The starting design is a minibinder of 63 residues whose three helices lie against shikimate kinase from Candidatus Pelagibacterales.

The target sequence is: MNSNKNLVFLGMMGSGKSSIGAMVSKQLNIPFIDIDNLIEEHAGMTISEIFKVNGEAYFRNLEEKITIKSLKHKKVVVSLGGGSFINDKIRKDILKNHFSFWLDWDDLVLIKRIKGSKKRPLASNSTDLEIKAIINKRKKVYSKANFKINCNKLTKSEIVKTIIKTYGLN

The starting binder sequence is: MKDISTKELRELLQSIVKAGSPDGFEEILAVMRTYNLSEEQVDIVSDWALTFIEYIEAELDNQ

This is the structural model for those sequences.
């Protein structure tokens, strides 16, 4: 529908931003940009290495520059890094100029995905409560996105269809 | 509980991330239990905890 706006995907780690974004890009036949990949390509090192060697402030400044430059494209799919939407400059640009899609999952699903690749006690209630609180703080910011996509109980194909329908109506 | 400046807090979090211990996420969360944090400081710790999981722990898991 709007030929100039980019589709911007955001969500918690484990939400499927990159995989869903790549599938939408393929189905719409428009380019895909993964911000974290661009950061690593630019730096010649992993984001983990950037944090350890250069620190948080350096990483966030680089993230901001690369993200803003990427958003100058027209008709592309952008998968944001986990911290990008918290940045006021990035968020305001996205909300003004692009379509933003928050891939929303229930807290329990996100907790399980966070813990499933980590060796944490599943029975630790205080750890789960702390993780839930952190998720909720991040969700408050993500809720500002143009569109909330409820991903629960849906396949990736169904999520992609929902996004494309939403995009087509706007 | 102890007070901590925002500058000292960021330095502490940076040292935990630089160490890259498998226990780093829990160490970051423990900062909330050790210090009397403002709401802004809680947001900082929360963001660092998610950063550790997303990037630091993911790299450790691939080794």
């Amino acid at each position: 529908m709007n030929s100039n706006k980019n589709l911007v995907f955001l969500g918690m780690m484990g939400s499927g931003k990159s995989s869903i974004g790549a599938m939408v890009s393929k189905q719409l036949n428009i380019p895909f940009i993964d911000i974290d990949n661009l950061i690593e390509e630019h730096a010649g090192m992993t984001i983990s290495e950037i944090f350890k060697v250069n620190g948080e402030a350096y990483f966030r400044n680089l993230e901001e520059k690369i993200t803003i430059k990427s958003l100058k494209h027209k008709k592309v799919v952008v998968s944001l890094g986990g911290g990008s939407f918290i940045n006021d400059k990035i968020r305001k640009d996205i909300l003004k100029n692009h379509f933003s899609f928050w891939l929303d999952w229930d807290d329990l699903v996100l907790i399980k995905r966070i813990k499933g690749s980590k060796k944490r006690p599943l029975a630790s209630n205080s750890t789960d409560l702390e993780i839930k609180a952190i998720i909720n703080k991040r969700k408050k910011v993500y809720s500002k996105a143009n569109f909330k996509i409820n991903c629960n109980k849906l396949t990736k194909s169904e999520i992609v269809k929902t996004i494309i329908k939403t995009y087509g109506l706007n | 509980m102890k007070d901590i400046s925002t500058k000292e807090l960021r330095e502490l979090l940076q040292s935990i991330v630089k160490a890259g211990s498998p226990d780093g996420f829990e160490e970051i969360l423990a900062v909330m239990r050790t210090y009397n944090l403002s709401e802004e400081q809680v947001d900082i710790v929360s963001d660092w905890a998610l950063t550790f999981i997303e990037y630091i722990e993911a790299e450790l898991d691939n080794q």

The third helix supplies most of the interface. Its Leu50 rests among the target's Met12, Ile134 and Arg138, while its Asp43 and Asp47 form salt bridges with the target's Lys137 and Arg138. From the first helix, Arg10 pairs with the target's Glu56; from the second, Glu26 and Arg33 pair with the target's Arg120 and Glu130. All structures and binding effects here, however plausible, are computed predictions and not measurements. Each candidate is made from, and compared with, the current lead, which at first is the starting design.

The first candidate, L50I, rearranges the leucine that touches the target's Met12, Ile134 and Arg138. There is reason to expect that this mutation weakens binding. Isoleucine keeps the Ile134 and Arg138 contacts but loses Met12, probably because a side chain that branches nearer the backbone fills the far end of this site less well.

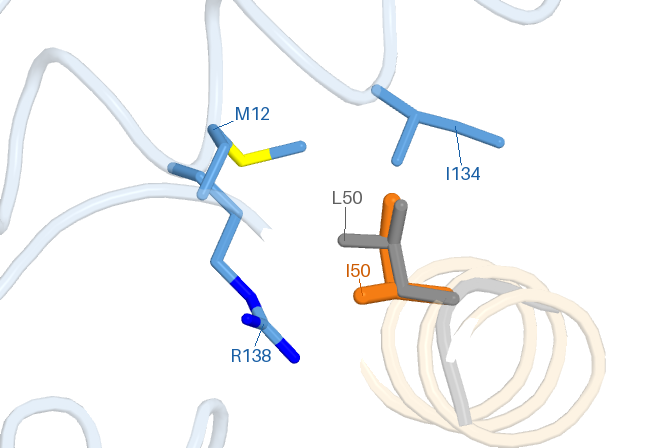
L50I is shown with the old side chain in gray, the new one in orange, and the target's Met12, Ile134 and Arg138 in blue. Dashes in these pictures mark polar contacts in a single prediction; the discussion ignores those that don't recur across predictions.

In L29H+T51M+A58E, the replaced Leu29 lies against the target's Glu130, Thr51 touches the target's Phe51 and hydrogen-bonds to its Arg60, and Ala58 has no lasting partner. These substitutions are predicted to reduce affinity greatly. The binder can no longer be placed reliably, so its new contacts are unknown. Methionine cannot replace the threonine hydroxyl, but any of the three mutations could be responsible.

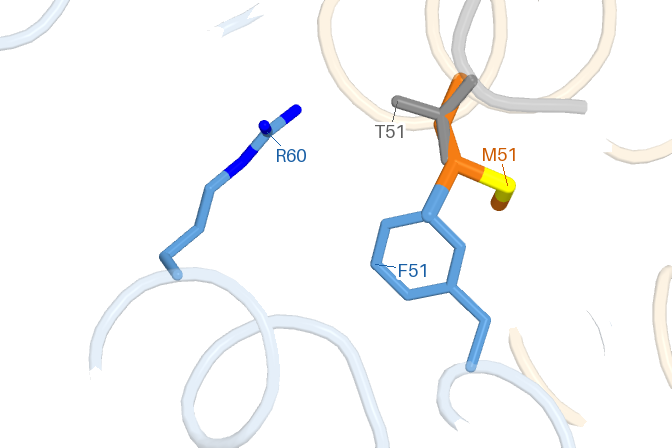
T51M is shown beside the target's Phe51 and Arg60.

T51Y changes only that threonine, the partner of the target's Phe51 and Arg60. Predicted binding after this mutation is, tentatively, reduced. Tyrosine meets the target's Phe51 and Phe59 but makes no hydrogen bond to Arg60, which now lies near the binder's like-charged Arg10. Added aromatic contact seems a poor exchange for a small, well-placed hydroxyl.

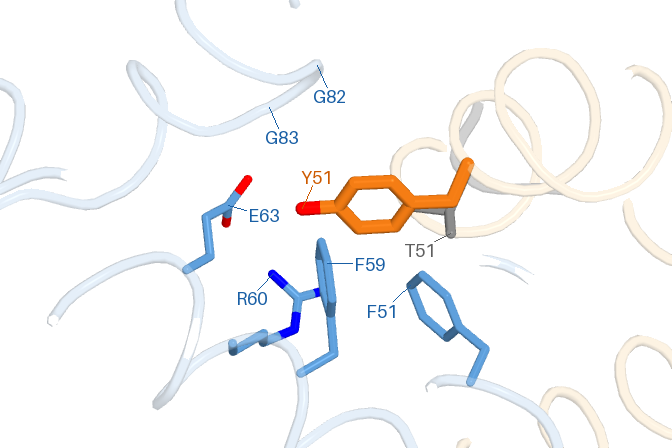
T51Y is shown among target residues including Phe51, Phe59 and Arg60.

D61S replaces an aspartate that only grazes the target's Ser117 and Lys118. Per the model, it probably does not alter affinity. Serine finds no regular partner, and the aspartate apparently contributes little in this setting. The starting design remains the current lead.

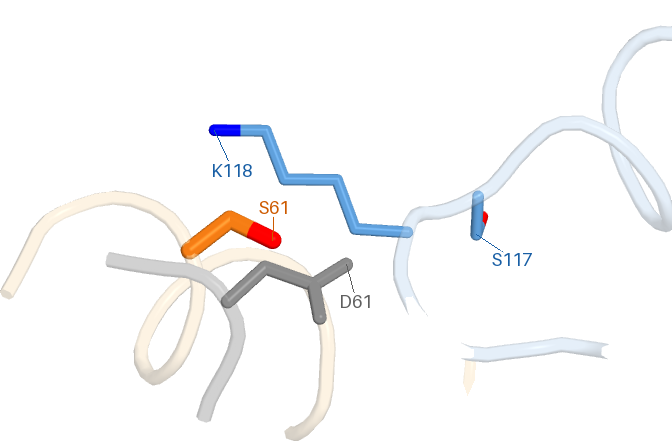
D61S is shown near the target's Ser117 and Lys118.

D47V+W48E+A49I alters three consecutive binder residues: Asp47 pairs with the target's Arg138, Trp48 leans on and hydrogen-bonds to its Glu56, and Ala49 brushes its Ile134. The computed result for binding is a large loss relative to the current lead. Ile49 sits more firmly on Ile134, but Val47 cannot form a salt bridge, and Glu48 brings negative charge beside Glu56. The binder also loses the Arg10 salt bridge and the Gln14 hydrogen bonds to the target backbone. Poorer charge matching is a likely cause, although the mutations are not separated.

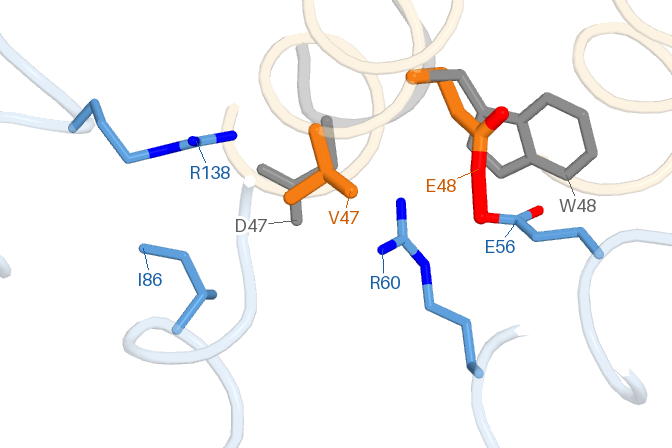
D47V+W48E is shown with the target's Glu56, Arg60, Ile86 and Arg138.

A58P puts proline in the third helix, in place of an alanine with no sustained target contact. There is reason to expect stronger binding, and this candidate becomes the current lead. Proline has no partner either, so direct contacts do not explain the gain. The binder's Glu59 is no longer close to the target's Glu49, which suggests that a local adjustment of the helix may ease repulsion.

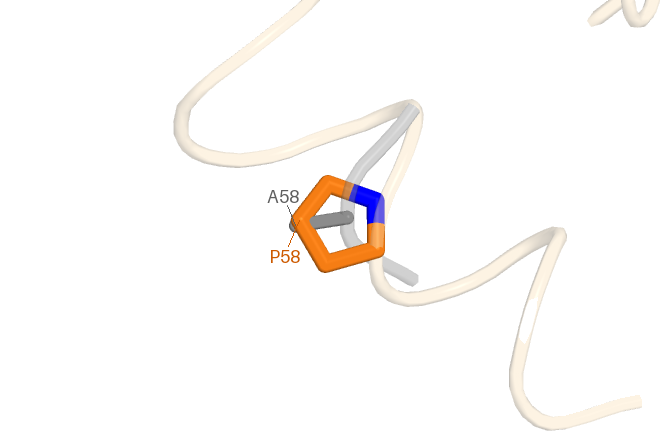
A58P is shown with no target residue near enough to be drawn.

R10M+E54F+E57N replaces three charged residues. In the current lead, Arg10 pairs with the target's Glu56, and Glu57 with its Arg120. The binder's Glu54, though near the target's Asp36, touches its Met13, pairs with its Lys17 and hydrogen-bonds to its Gly82 backbone. The substitutions are predicted to reduce affinity sharply. Met10 only skims Glu56, Phe54 retains just Met13, and Asn57 has no stable contact. The combined loss of salt bridges probably outweighs any relief from removing an acid near Asp36.

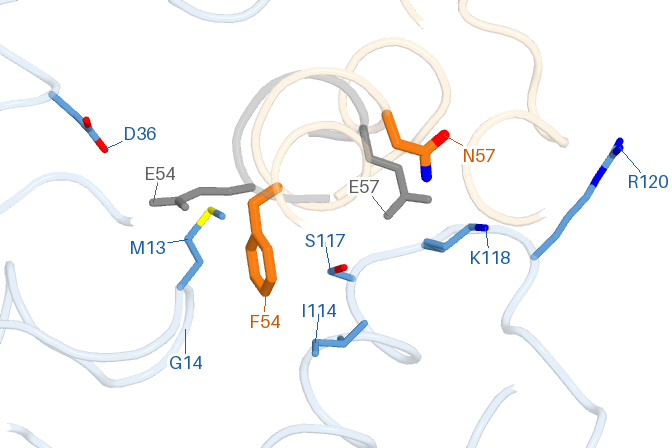
E54F+E57N is shown with target residues including Met13, Asp36 and Arg120.

In A19K+I53A+E57L, the original Ala19 has no regular partner, Ile53 rests on the target's Met13 and Ile114, and Glu57 pairs with the target's Arg120. Modelled binding is, tentatively, improved, and all three mutations join A58P in the current lead. Lys19 remains unengaged, Ala53 touches the same partners only lightly, and Leu57 lies against Arg120. The binder's Val17 also gains contact with the target's Phe51 and Lys52. Less bulk at position 53 may let the helices settle differently, but no single mutation can be credited.

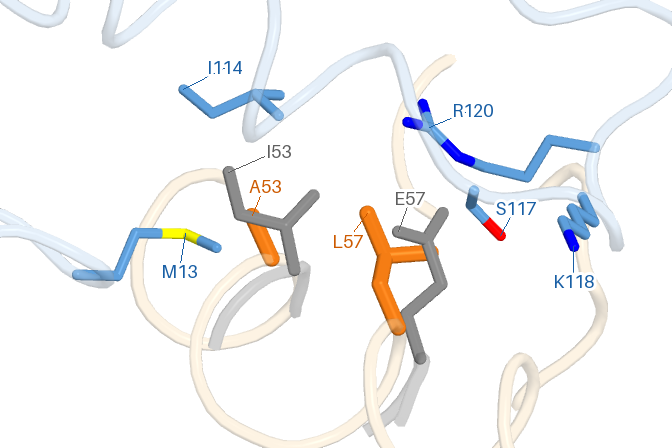
I53A+E57L is shown with target residues including Met13, Ile114 and Arg120.

W48F exchanges the ring that lies against the target's Phe51 and Glu56. Per the model, it probably boosts affinity, and it is carried forward. Phenylalanine keeps both contacts, while the binder's Gln14 and Val42 settle against the target's Gly55 and Lys137, respectively. Tryptophan has already lost its hydrogen bond to Glu56 in the preceding step, so a smaller ring may do the remaining work with an easier fit.

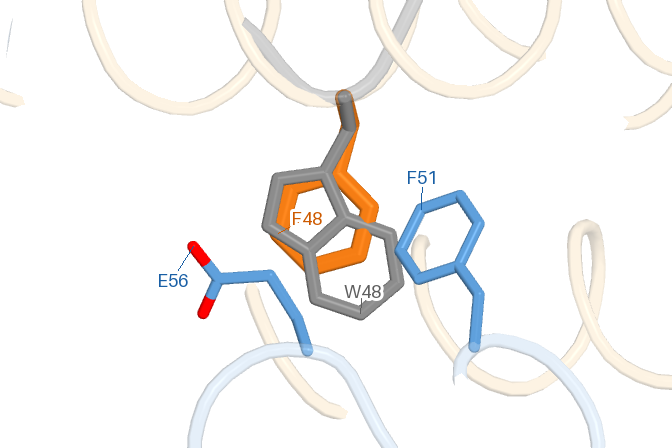
W48F is shown against the target's Phe51 and Glu56.

A53G removes the methyl group that brushes the target's Met13 and Ile114. The predicted result is a loss of binding relative to the current lead. Glycine keeps only a faint Met13 contact, and the binder's Glu59 and Asp61 lose salt bridges to the target's Lys52 and Arg120. Glycine's flexibility may loosen this part of the helix.

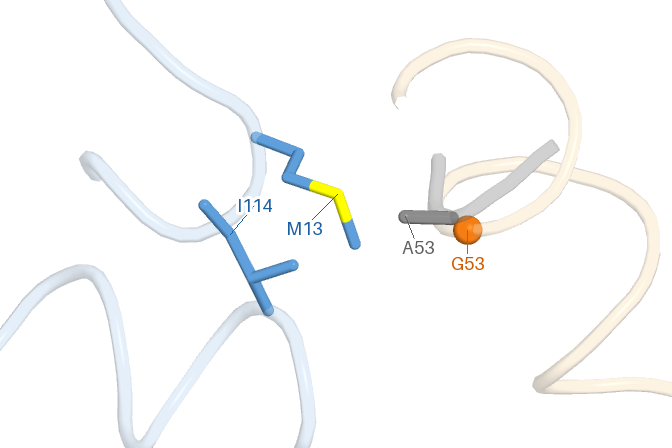
A53G is shown beside the target's Met13 and Ile114.

P22Y+I56W+Q63E involves two loop residues and a helical one. Pro22 touches the target's Arg120, Ile56 sits against its Ser48, Phe51 and Lys52, and Gln63 makes a backbone hydrogen bond with its Lys119. There is reason to expect much weaker binding. Tyr22 meets Lys119 instead of Arg120, Glu63 loses the hydrogen bond, and Trp56 keeps the same neighbors. The bulky indole may displace the binder's Val17 and Phe48, which lose contact with the target's Lys52 and Phe51, though the loop mutations could matter as much.

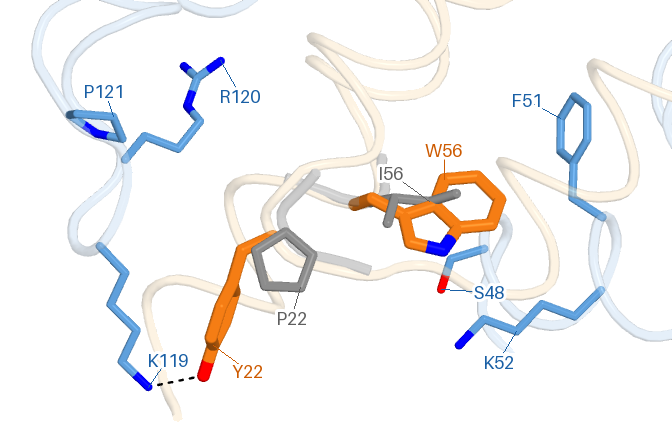
P22Y+I56W is shown with target residues including Ser48, Phe51, Lys52, Lys119 and Arg120.

In R10E+K18T+E54D, the original Arg10 pairs with the target's Glu56, Lys18 skims its Lys52, and Glu54 engages its Met13, Lys17 and Gly82. The substitutions greatly reduce predicted affinity. Thr18 gains a hydrogen bond to the Lys52 backbone, but Glu10 disengages and Asp54 keeps only Met13. Reversing one charge removes a salt bridge, and aspartate seems too short to preserve the other, although the share of each mutation is unknown.

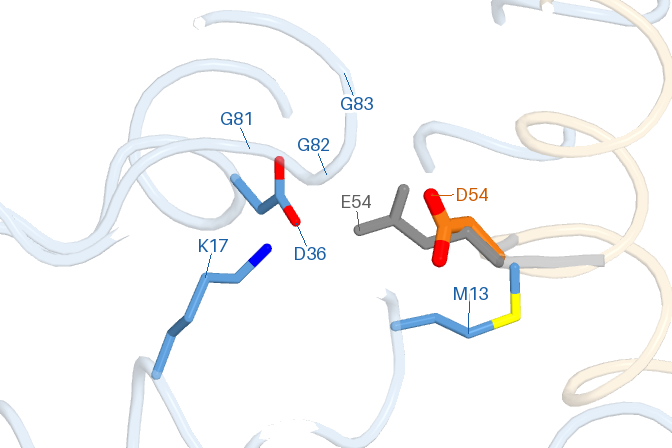
E54D is shown with target residues including Met13, Lys17, Asp36 and Gly82.

L29S+F48N+E59Y changes Leu29, now against the target's Ile134; Phe48, against its Phe51 and Glu56; and Glu59, bonded to its Ser48 and Lys52. Computed binding is, tentatively, much reduced. Ser29 makes only glancing contacts, Asn48 loses Phe51, and Tyr59 finds no lasting partner. Lost hydrophobic contact and lost polar bonds may both contribute.

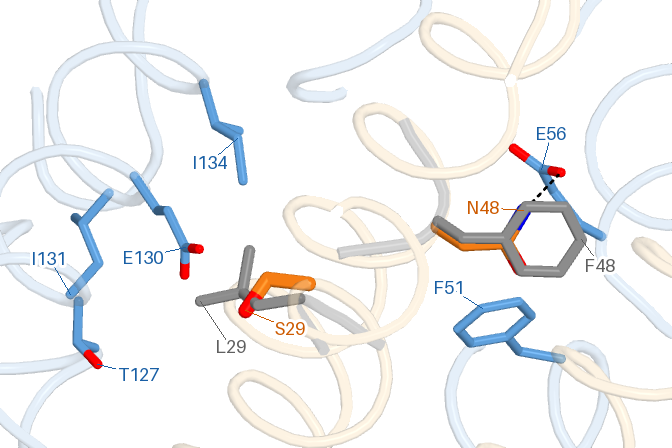
L29S+F48N is shown with target residues including Phe51, Glu56, Glu130 and Ile134.

A53L enlarges the alanine that lightly touches the target's Met13 and Ile114. Per the model, it probably lowers affinity by a wide margin. Leucine presses on Ile114, but the binder's Phe25 loses that same partner, and its Val17 and Phe48 lose the target's Lys52 and Phe51. Together with A53G, this suggests that alanine supports the helix without crowding the interface.

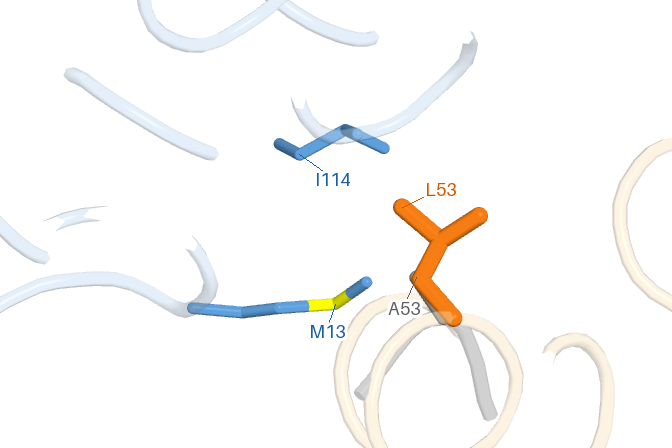
A53L is shown beside the target's Met13 and Ile114.

L57F puts a ring in place of the leucine lying against the target's Arg120. The modelled result is a large loss of binding relative to the current lead. Phenylalanine leaves Arg120 and merely grazes the target's Lys119, while the binder's Gln14, Val17 and Val42 also lose contacts. The rigid ring presumably fits the arginine's surroundings less well and shifts the binder.

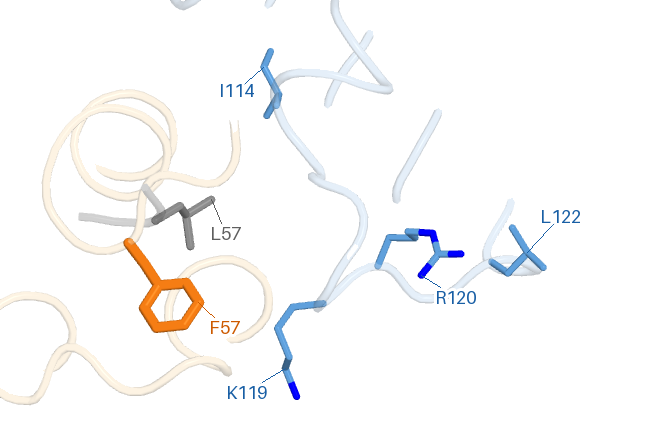
L57F is shown with the target's Ile114, Lys119, Arg120 and Leu122.

L50Y replaces the leucine among the target's Met12, Ile134 and Arg138. There is reason to expect binding that is neither stronger nor weaker, and the current lead keeps leucine. Unlike isoleucine, tyrosine retains all these partners, and it also touches the target's Met13 and hydrogen-bonds to its backbone. These gains may be offset as the binder's Met32 and Ser46 part from the target's Ile134, and its Val42 from the target's Lys137.

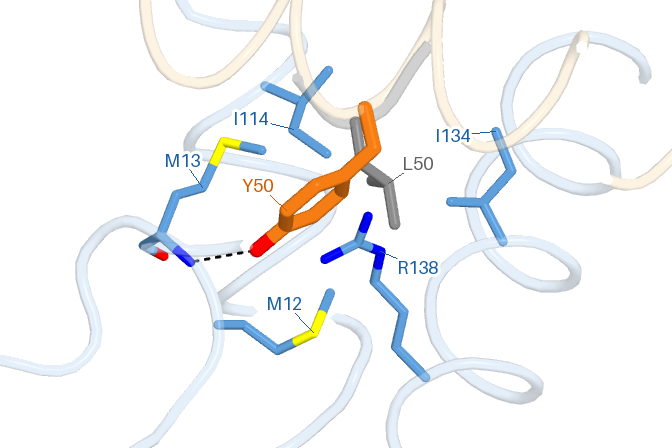
L50Y is shown among target residues including Met12, Met13, Ile134 and Arg138.

F52L changes a binder phenylalanine that has only marginal contact with the target's Phe51. The substitution is predicted to reduce affinity. Leucine touches Phe51 just as lightly, so direct contacts offer little explanation. The hydrogen bond to the target's Gly82 backbone passes from the binder's Glu54 to its Tyr55, hinting that the ring helps position the helix.

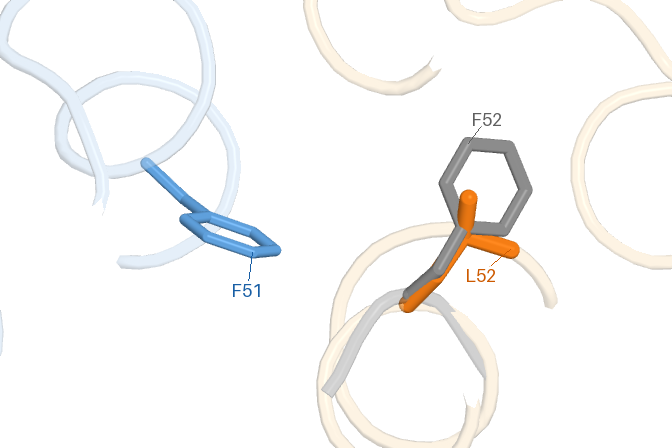
F52L is shown near the target's Phe51.

The best design overall carries A19K+W48F+I53A+E57L+A58P. It is predicted to bind far better than the starting design, with a confidently modelled interface.

Its sequence is: MKDISTKELRELLQSIVKKGSPDGFEEILAVMRTYNLSEEQVDIVSDFALTFAEYILPELDNQ

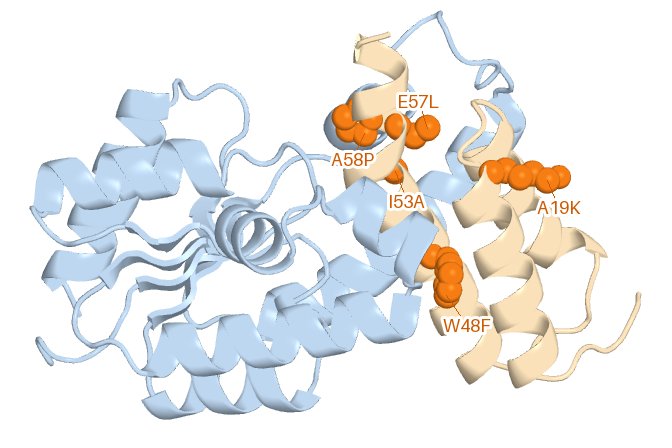
The whole final complex is shown with the target in pale blue, the binder in pale orange, and side chains that differ from the start as orange spheres.

The predictions favor a binder whose third helix carries closely fitted side chains. Phenylalanine at 48 suits the target's Phe51 and Glu56, leucine or tyrosine at 50 reaches its Met12, and threonine at 51 bonds to its Arg60. Alanine is preferred at 53, beside the target's Met13 and Ile114, and leucine at 57, against its Arg120. The binder's Phe52 and Pro58 are favored despite little or no target contact, perhaps because they shape the helix.

Evidence from combined mutations, which is less specific, supports keeping the binder's hydrophobic Leu29 and Ile56, along with Arg10, Asp47, Glu54 and Glu59 opposite the target's Glu56, Arg138, Lys17 and Lys52, respectively. The predictions argue against removing or reversing those charges, shortening the acid at binder position 54, or placing an acid at 48. They also disfavor isoleucine at 50, tyrosine at 51, glycine or leucine at 53, and phenylalanine at 57. On this surface, a larger side chain that gains a local contact often costs others elsewhere.